Editing a nanobody against a Pirellulaceae thioredoxin

The target, a thioredoxin from Pirellulaceae: MVKKISESAFEREVLDADVPVLVDFYANWCAPCRKMTPMLDKLMSEAKGRYKVVKVDTETESELATQYRVTTLPTLIVFTRGRAGKPLVGVQDKLTLMMALGLV

The starting binder, a 118-residue nanobody: EVQLVESGGGLVQPGGSLRLSCTASGMTIDNNPVGWYRQAPGNQRELAATIFPNGRIKYADSVKGRFTISRDKNTVYLQMNSLKPEDTAVYYCHLFYQVSDDIAHLYWGQGTQVTVSS

Predicted starting complex, target first:
Amino acid sequence: MVKKISESAFEREVLDADVPVLVDFYANWCAPCRKMTPMLDKLMSEAKGRYKVVKVDTETESELATQYRVTTLPTLIVFTRGRAGKPLVGVQDKLTLMMALGLV
Amino acid sequence: EVQLVESGGGLVQPGGSLRLSCTASGMTIDNNPVGWYRQAPGNQRELAATIFPNGRIKYADSVKGRFTISRDKNTVYLQMNSLKPEDTAVYYCHLFYQVSDDIAHLYWGQGTQVTVSS
């Protein structure tokens, strides 16, 4: 399962990571967000250390959501060497996420 | 434009009661989860109560039995009874709006302060 991270862990888990990190900004009642779950779990299982997949609950980690201006869900952002890439807003297909991660 | 406006906060003694109101404009709220989150200084925002479209209600354990959420038209209410100092927080109205199968929006009010002290 994709790991849920808090604001206190975000620097260590995302900004300081040695590989790209796909961050899924979500909320629990968000049906579009739940559509992403099977694909994100699969991407995580295929990572083999090349990237990480994590998720952030926008209703509890409100300061992170504000910082990255997340008001539409799901929003996915790939962080590379601590820098946020282009926000991917809404349900995404696997190819789009793989491109953002630099895999294709 | 969707706006959520909270009211009803204030200063109250322990054991007292307050009734918060949140009025939505720019949309109806009957088809989406709507409710109340709260945030004390230095803490994460946390759920207090949510009412769902199917009528189901969820309360945080810390407020269960003391708080009652209800909805009438485009206004959501939180009746807060038996208030304790640990209930002191800014209370935010929250609306989760699913726009399509692929997108949802989060809306928050500006917040209303509730202070419980002697």

The site on the target takes in the stretch around W29, C30 and P32, the loop from V70 to L73, and a polar patch from E59 to T66. The nanobody's CDR3 lies along the loop, making backbone hydrogen bonds to it. CDR1 and CDR2 touch target W29, while framework residues meet the polar patch. Residues are numbered sequentially along each chain, without an antibody numbering scheme, and every edit is to the binder. All structures and effects on binding described here are computed predictions, with nothing measured.

1. What does A104P do in CDR3 of the starting design? The calculation strongly disfavors it, and no reliable complex is predicted. A104 makes a backbone hydrogen bond with the backbone of target L73. Proline has no amide hydrogen to donate and restricts the shape of the chain, so it probably disrupts this pairing.

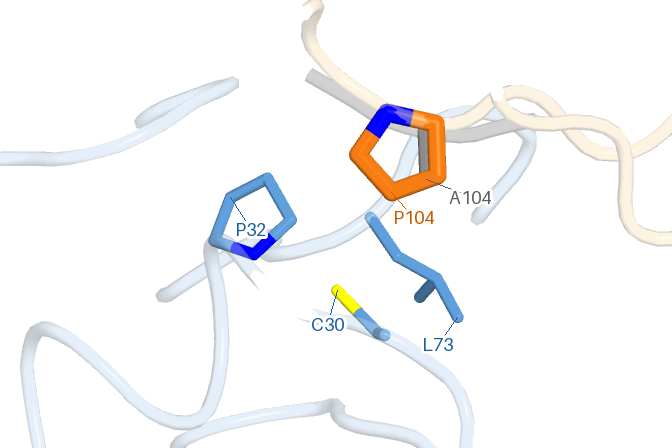
A104P near target C30, P32 and L73, with the old side chain gray, the new one orange and target residues blue. Each close-up shows one of several predicted models, with close polar atoms joined by dashes; the text counts only contacts that most of the models share.

2. How do I57L, A104V and L106H fare together? This mutant is heavily disfavored, with no trustworthy placement on the target. I57 in CDR2 has no stable contact, whereas A104 and L106 pair with the backbone of target L73 and T71. L106 also packs against target L73, which a polar histidine may suit less well, but the three edits cannot be separated.

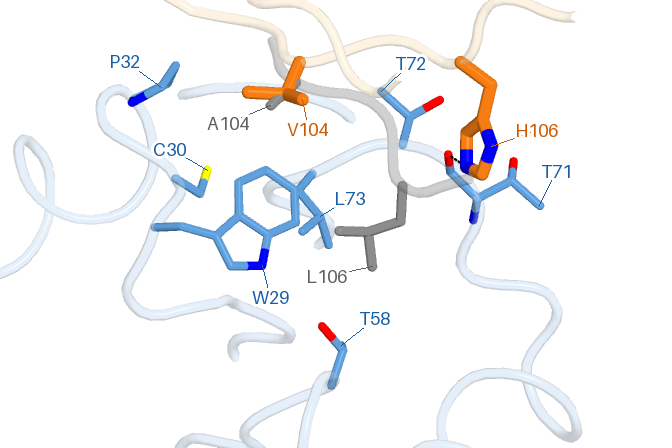
A104V and L106H beside target C30, P32, T71 and L73.

3. What follows from F52A, S100T and H105Y? The calculation disfavors them by a wide margin and cannot settle on a binding mode. Alanine removes the CDR2 ring that rests on target W29, and tyrosine replaces a histidine hydrogen-bonded to target T72. S100 only grazes target P32. Either of the first two changes could matter, and the starting design remains the running best.

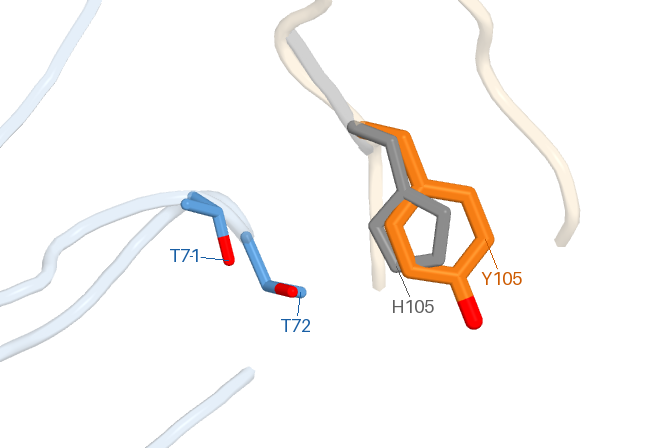
H105Y next to target T71 and T72.

4. What happens with P33V in CDR1 and L106Y in CDR3? The pair is favored by the calculation and becomes the running best. Y106 keeps the backbone bond to target T71 and the packing on L73, adds packing on target T58, V70 and T71, and hydrogen-bonds to the V70 backbone. V33 lacks proline's contact with target W29, and binder F96 leaves target A27. The longer reach of tyrosine plausibly outweighs these losses, though neither edit is tested alone.

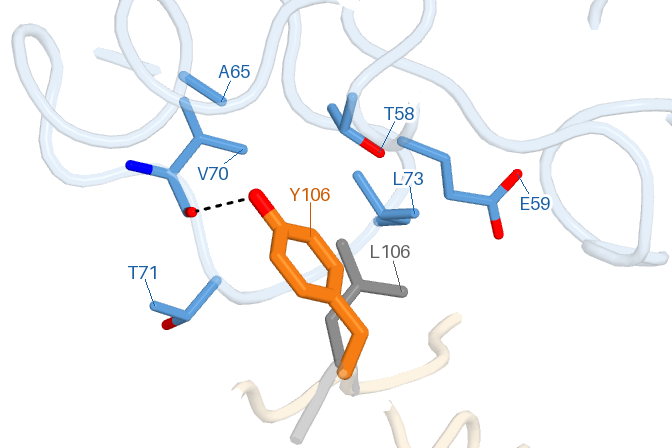
L106Y among target T58, V70, T71 and L73.

5. Where do F96Y, H105R and Y106I, all in CDR3, take the design? They are disfavored relative to the running best. Y96 still packs on target W29 and C30 and adds hydrogen bonds to the backbone of W29 and A31. However, R105 gives up histidine's bond to target T72, and I106 no longer reaches target T58 or V70. New hydrogen bonds need not pay off, since polar groups must shed water to form them.

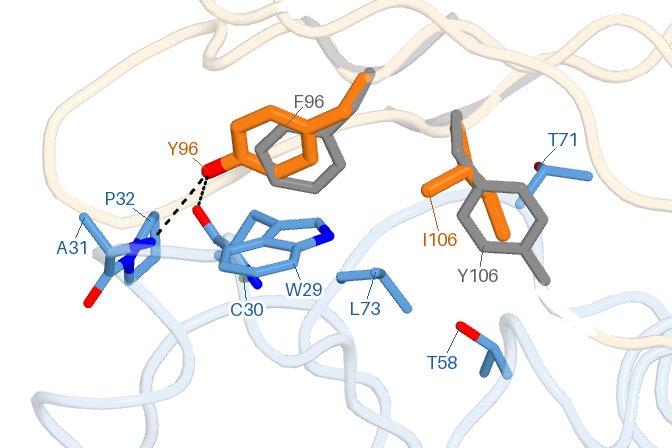
Y106I and F96Y with target W29, C30, A31, T71 and L73.

6. What is the effect of A104V by itself? The calculation disfavors it. Valine retains the backbone bond to target L73 and adds packing on target C30 and P32. Meanwhile binder F96 leaves target C30 for A27 and E59, and binder K58 meets target W29. The larger side chain seems to displace its neighbor, but the contacts do not clearly explain the setback.

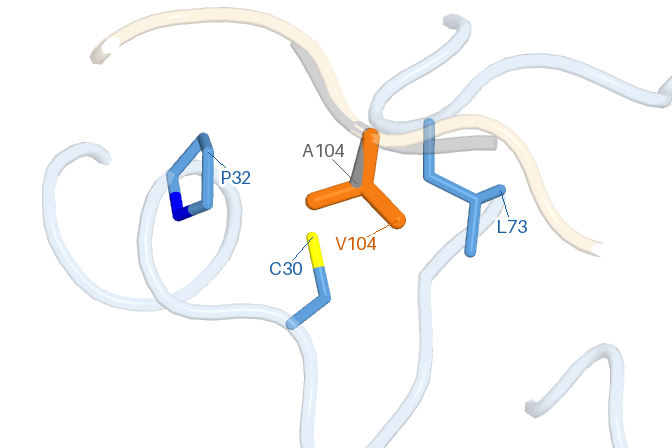
A104V facing target C30, P32 and L73.

7. And if A104V comes with F52Y and H105E? The combination is strongly disfavored. V104 packs on target W29, C30 and P32, but Y52 has no lasting contact, and E105 touches target T72 without a hydrogen bond. Binder F96, Y106 and Q44 also lose target C30, T58 and E61, respectively. The losses are too scattered to assign to one edit.

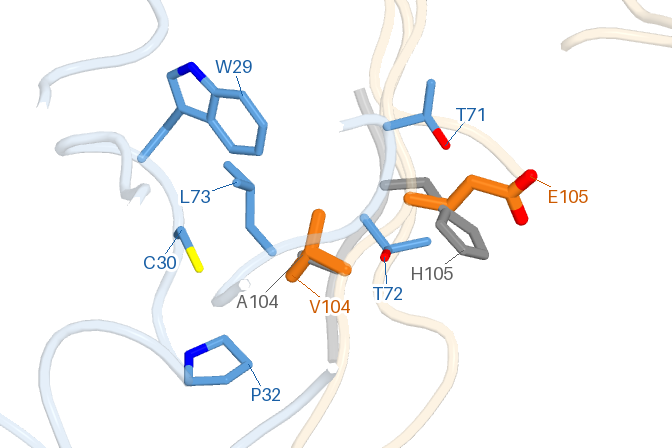
A104V and H105E near target W29, C30, P32 and T72.

8. How does CDR3 respond to F96M, Q98S and Y106M? The calculation shows no real preference, so the running best stands. M96 packs on target A27 and C30 in place of W29 and C30. The short S98 hardly reaches target P32, which binder A104 now touches. M106 holds target T58, L73 and the T71 backbone but lets go of V70. Flexible, nonpolar methionine apparently can stand in for both rings.

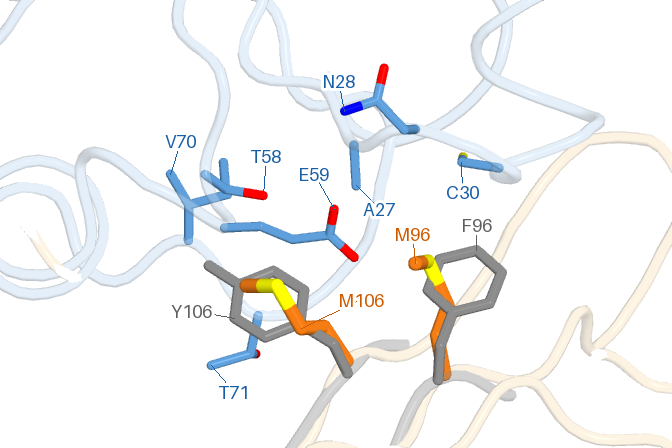
Y106M and F96M with target A27, C30, T58 and T71.

9. What about F96M paired with Y106I? This mutant is neither favored nor disfavored, and is not carried forward. M96 reproduces phenylalanine's packing on target W29 and C30. I106 keeps target T71 and L73 while losing T58 and V70. Tyrosine's extra contacts therefore look dispensable here, and I106 is unlikely to explain mutant 5 by itself.

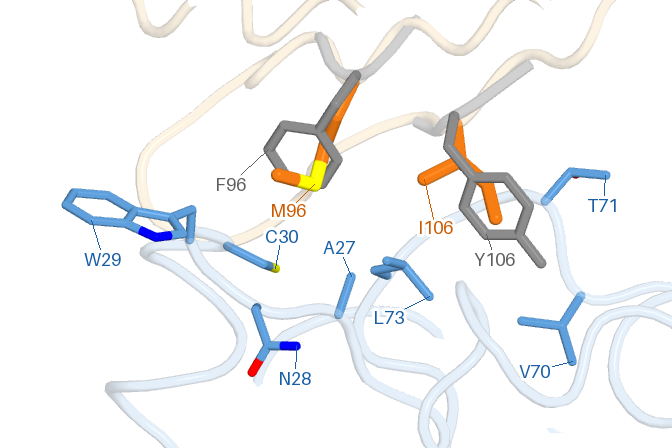
Y106I and F96M with target W29, C30, T71 and L73.

10. What comes of K58R in CDR2 together with Y106L? They are sharply disfavored by the calculation. Neither lysine nor arginine at binder position 58 holds a steady contact. L106 keeps the target T71 backbone bond and L73 packing but loses tyrosine's other contacts, while binder V33 gains target W29. Isoleucine gave up much the same in mutant 9 without penalty, so the contacts leave this drop unexplained.

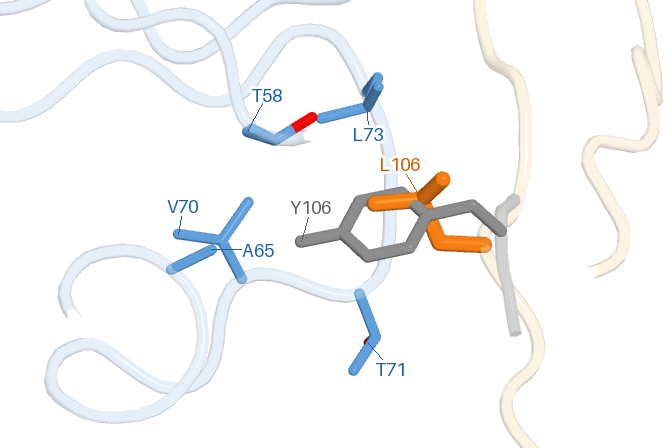
Y106L beside target T58, V70, T71 and L73.

11. How do T50G, D101P and Y106W turn out? The calculation strongly disfavors them, yielding no dependable complex. T50 in CDR2 only brushes target W29, but glycine may loosen its strand. Proline constrains the backbone where D101 hydrogen-bonds to target K35, and tryptophan may be too bulky beside target V70 and L73. Any of these could be responsible.

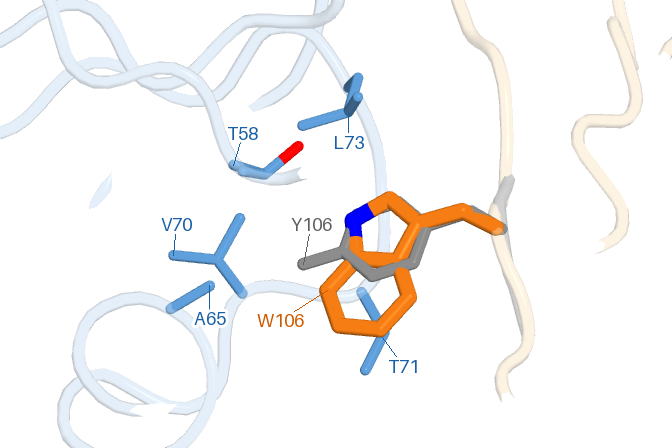
Y106W near target T58, V70, T71 and L73.

12. What results from combining F52Y, H105R and Y106L? This set is favored and becomes the running best, retaining V33. Y52 packs on target W29 and E59 and hydrogen-bonds to E59, a natural partner for its hydroxyl. R105 merely skims target T71 and T72, while L106 packs on T71 and L73 and keeps its backbone bond. Binder V33 gains target W29, and framework Y37 gains target S62 and the E59 backbone, though Q44 loses target E61. The Y52 bond is a plausible contributor, but each edit has also appeared in a disfavored mutant, so the combination seems to matter.

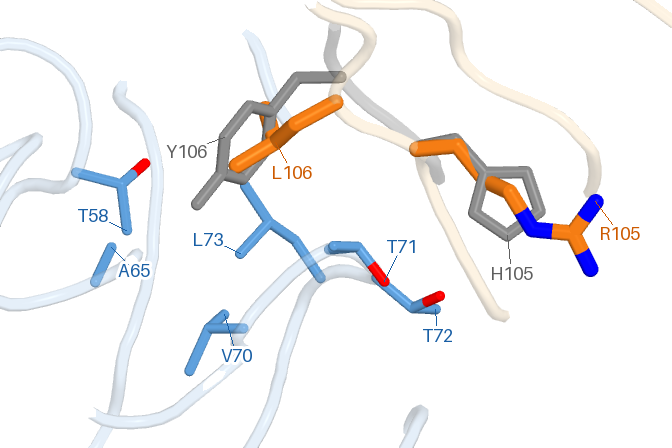
Y106L and H105R along target T71, T72 and L73.

13. What do F96W and L106I bring? The calculation disfavors the pair. I106 makes the same contacts as leucine, while W96 keeps target A27, W29 and L73 but loses C30. The bigger ring may fit this space poorly, although a cost from isoleucine's different branching cannot be excluded.

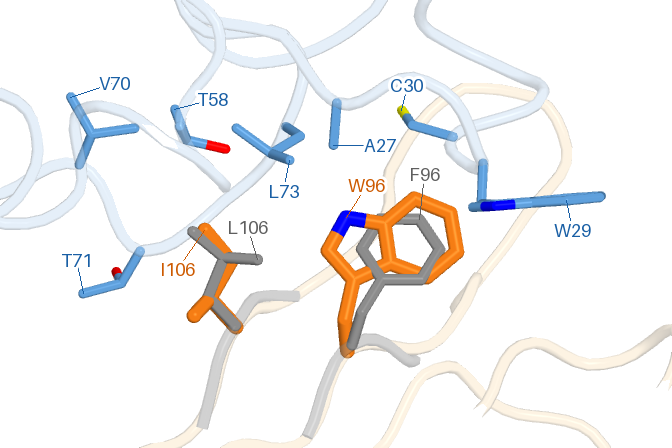
F96W and L106I with target A27, W29, C30, T71 and L73.

14. How does P53A in CDR2 fare alone? It is heavily disfavored. P53 packs on target W29 in the running best, and alanine does not. Farther away, framework Y37 and R45 lose contacts with target S62, and Y37 its bond to the E59 backbone, while binder Q44 and H94 pick up target E61 and E59. Proline probably both covers the tryptophan and holds CDR2 in a shape that positions the whole binder.

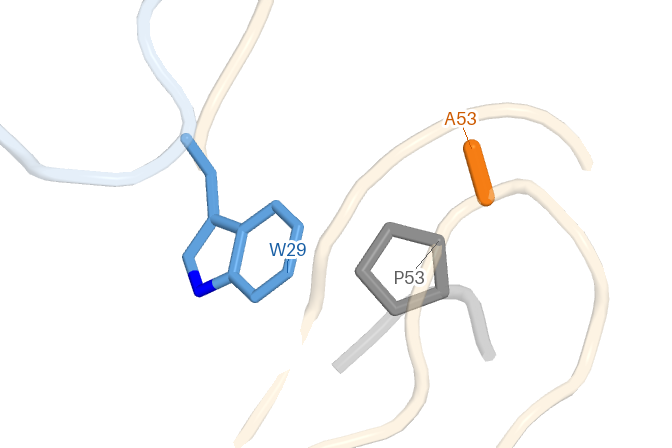
P53A beside target W29.

15. What of N54I and K58T, also in CDR2? Again the calculation strongly disfavors the change. N54 rests on target W29, but isoleucine makes no stable contact, despite being more hydrophobic. Binder position 58 stays disengaged. Framework Y37 loses its packing on target S62, and R45 its bonds to the S62 backbone and T66. Asparagine often supports tight turns, so altered loop shape is a possible cause, though K58T may share the blame.

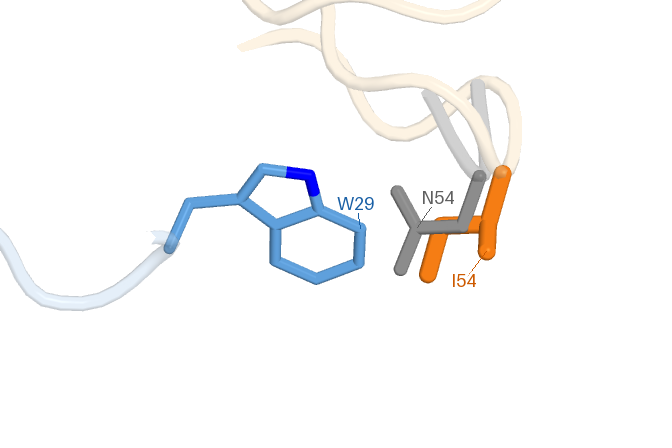
N54I beside target W29.

16. What does A104V do on the present running best? Here it is favored by the calculation, and it is carried forward. V104 keeps its backbone bond and packs on target C30, P32 and now L73, as binder F96 leaves target W29 and C30 and gains E59. The same edit was disfavored in mutant 6, before Y52, R105 and L106 were in place. Those residues may let valine settle more fully into this nonpolar spot.

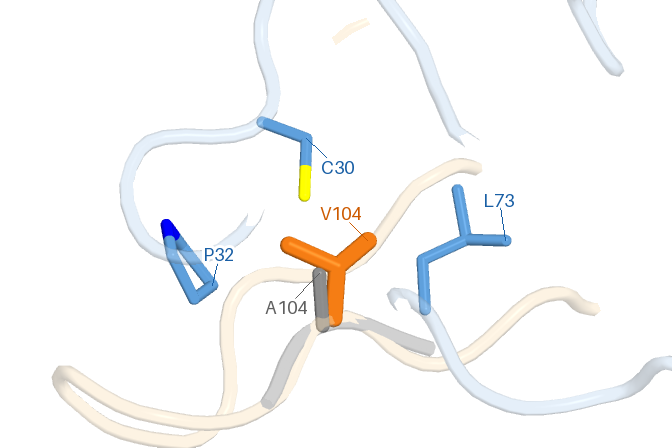
A104V facing target C30, P32 and L73.

17. How do N32K in CDR1 and K58R in CDR2 fare? The pair is strongly disfavored, and the running best is unchanged. Neither new side chain holds a target contact, and K58 only grazed target E59. Binder F96, Q98 and D102 gain target W29, P32 and V91, but framework R45 loses contacts with target S62, E63 and T66. The effect looks indirect, perhaps a shift of the whole binder. K58R also appears in mutant 10, which casts suspicion on it without isolating it.

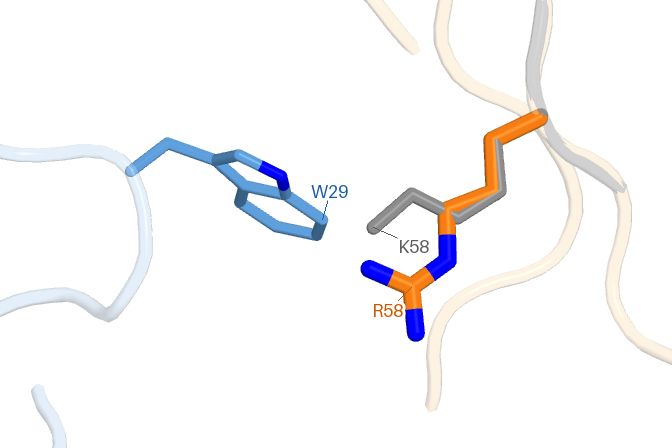
K58R with target W29, the old binder laid onto the new pose.

The best design overall is mutant 16, which the calculation strongly favors over the start and models with a confident interface. It carries P33V, F52Y, A104V and H105R, with position 106 back at leucine.

Its sequence: EVQLVESGGGLVQPGGSLRLSCTASGMTIDNNVVGWYRQAPGNQRELAATIYPNGRIKYADSVKGRFTISRDKNTVYLQMNSLKPEDTAVYYCHLFYQVSDDIVRLYWGQGTQVTVSS

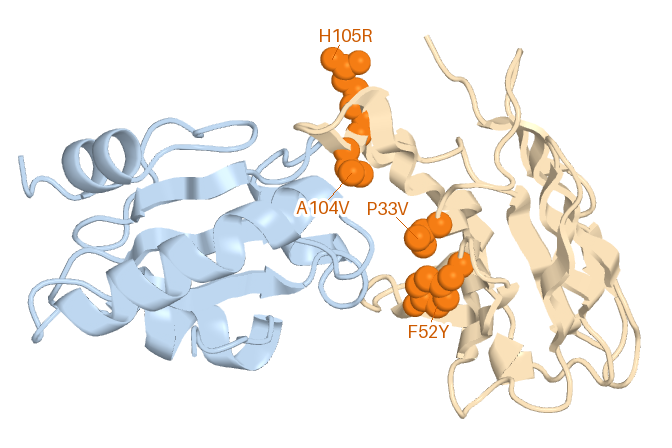
The whole final complex, with the target pale blue, the binder pale orange and side chains that differ from the start as orange spheres.

What does this target want from a binder? The predictions favor a CDR3 whose backbone pairs with target L73 and T71 through binder positions 104 and 106. Position 104 suits a small nonpolar residue, with valine preferred only in the right surroundings. Position 106 needs to pack on target L73: leucine and tyrosine both appear in favored mutants, and methionine and isoleucine can be tolerated. At 96, phenylalanine or methionine supplies nonpolar packing. The hydrogen bond from position 105 appears dispensable.

They also favor surrounding target W29 with binder V33, Y52, P53 and N54, with the Y52 hydroxyl reaching target E59. Polar partners complete the modelled interface: binder D102 forms a salt bridge with target K35, and framework Y37, Q39 and R45 engage target E59, S62, E63 and T66.

The clearest things to avoid are proline at 104 and alanine in place of P53, each strongly disfavored alone. Tryptophan at 96 or 106, histidine at 106, and changes to N54 or K58 are suspect, though seen only alongside other edits. Because one substitution can be disfavored in one design and favored in another, each is best judged together with its neighbors.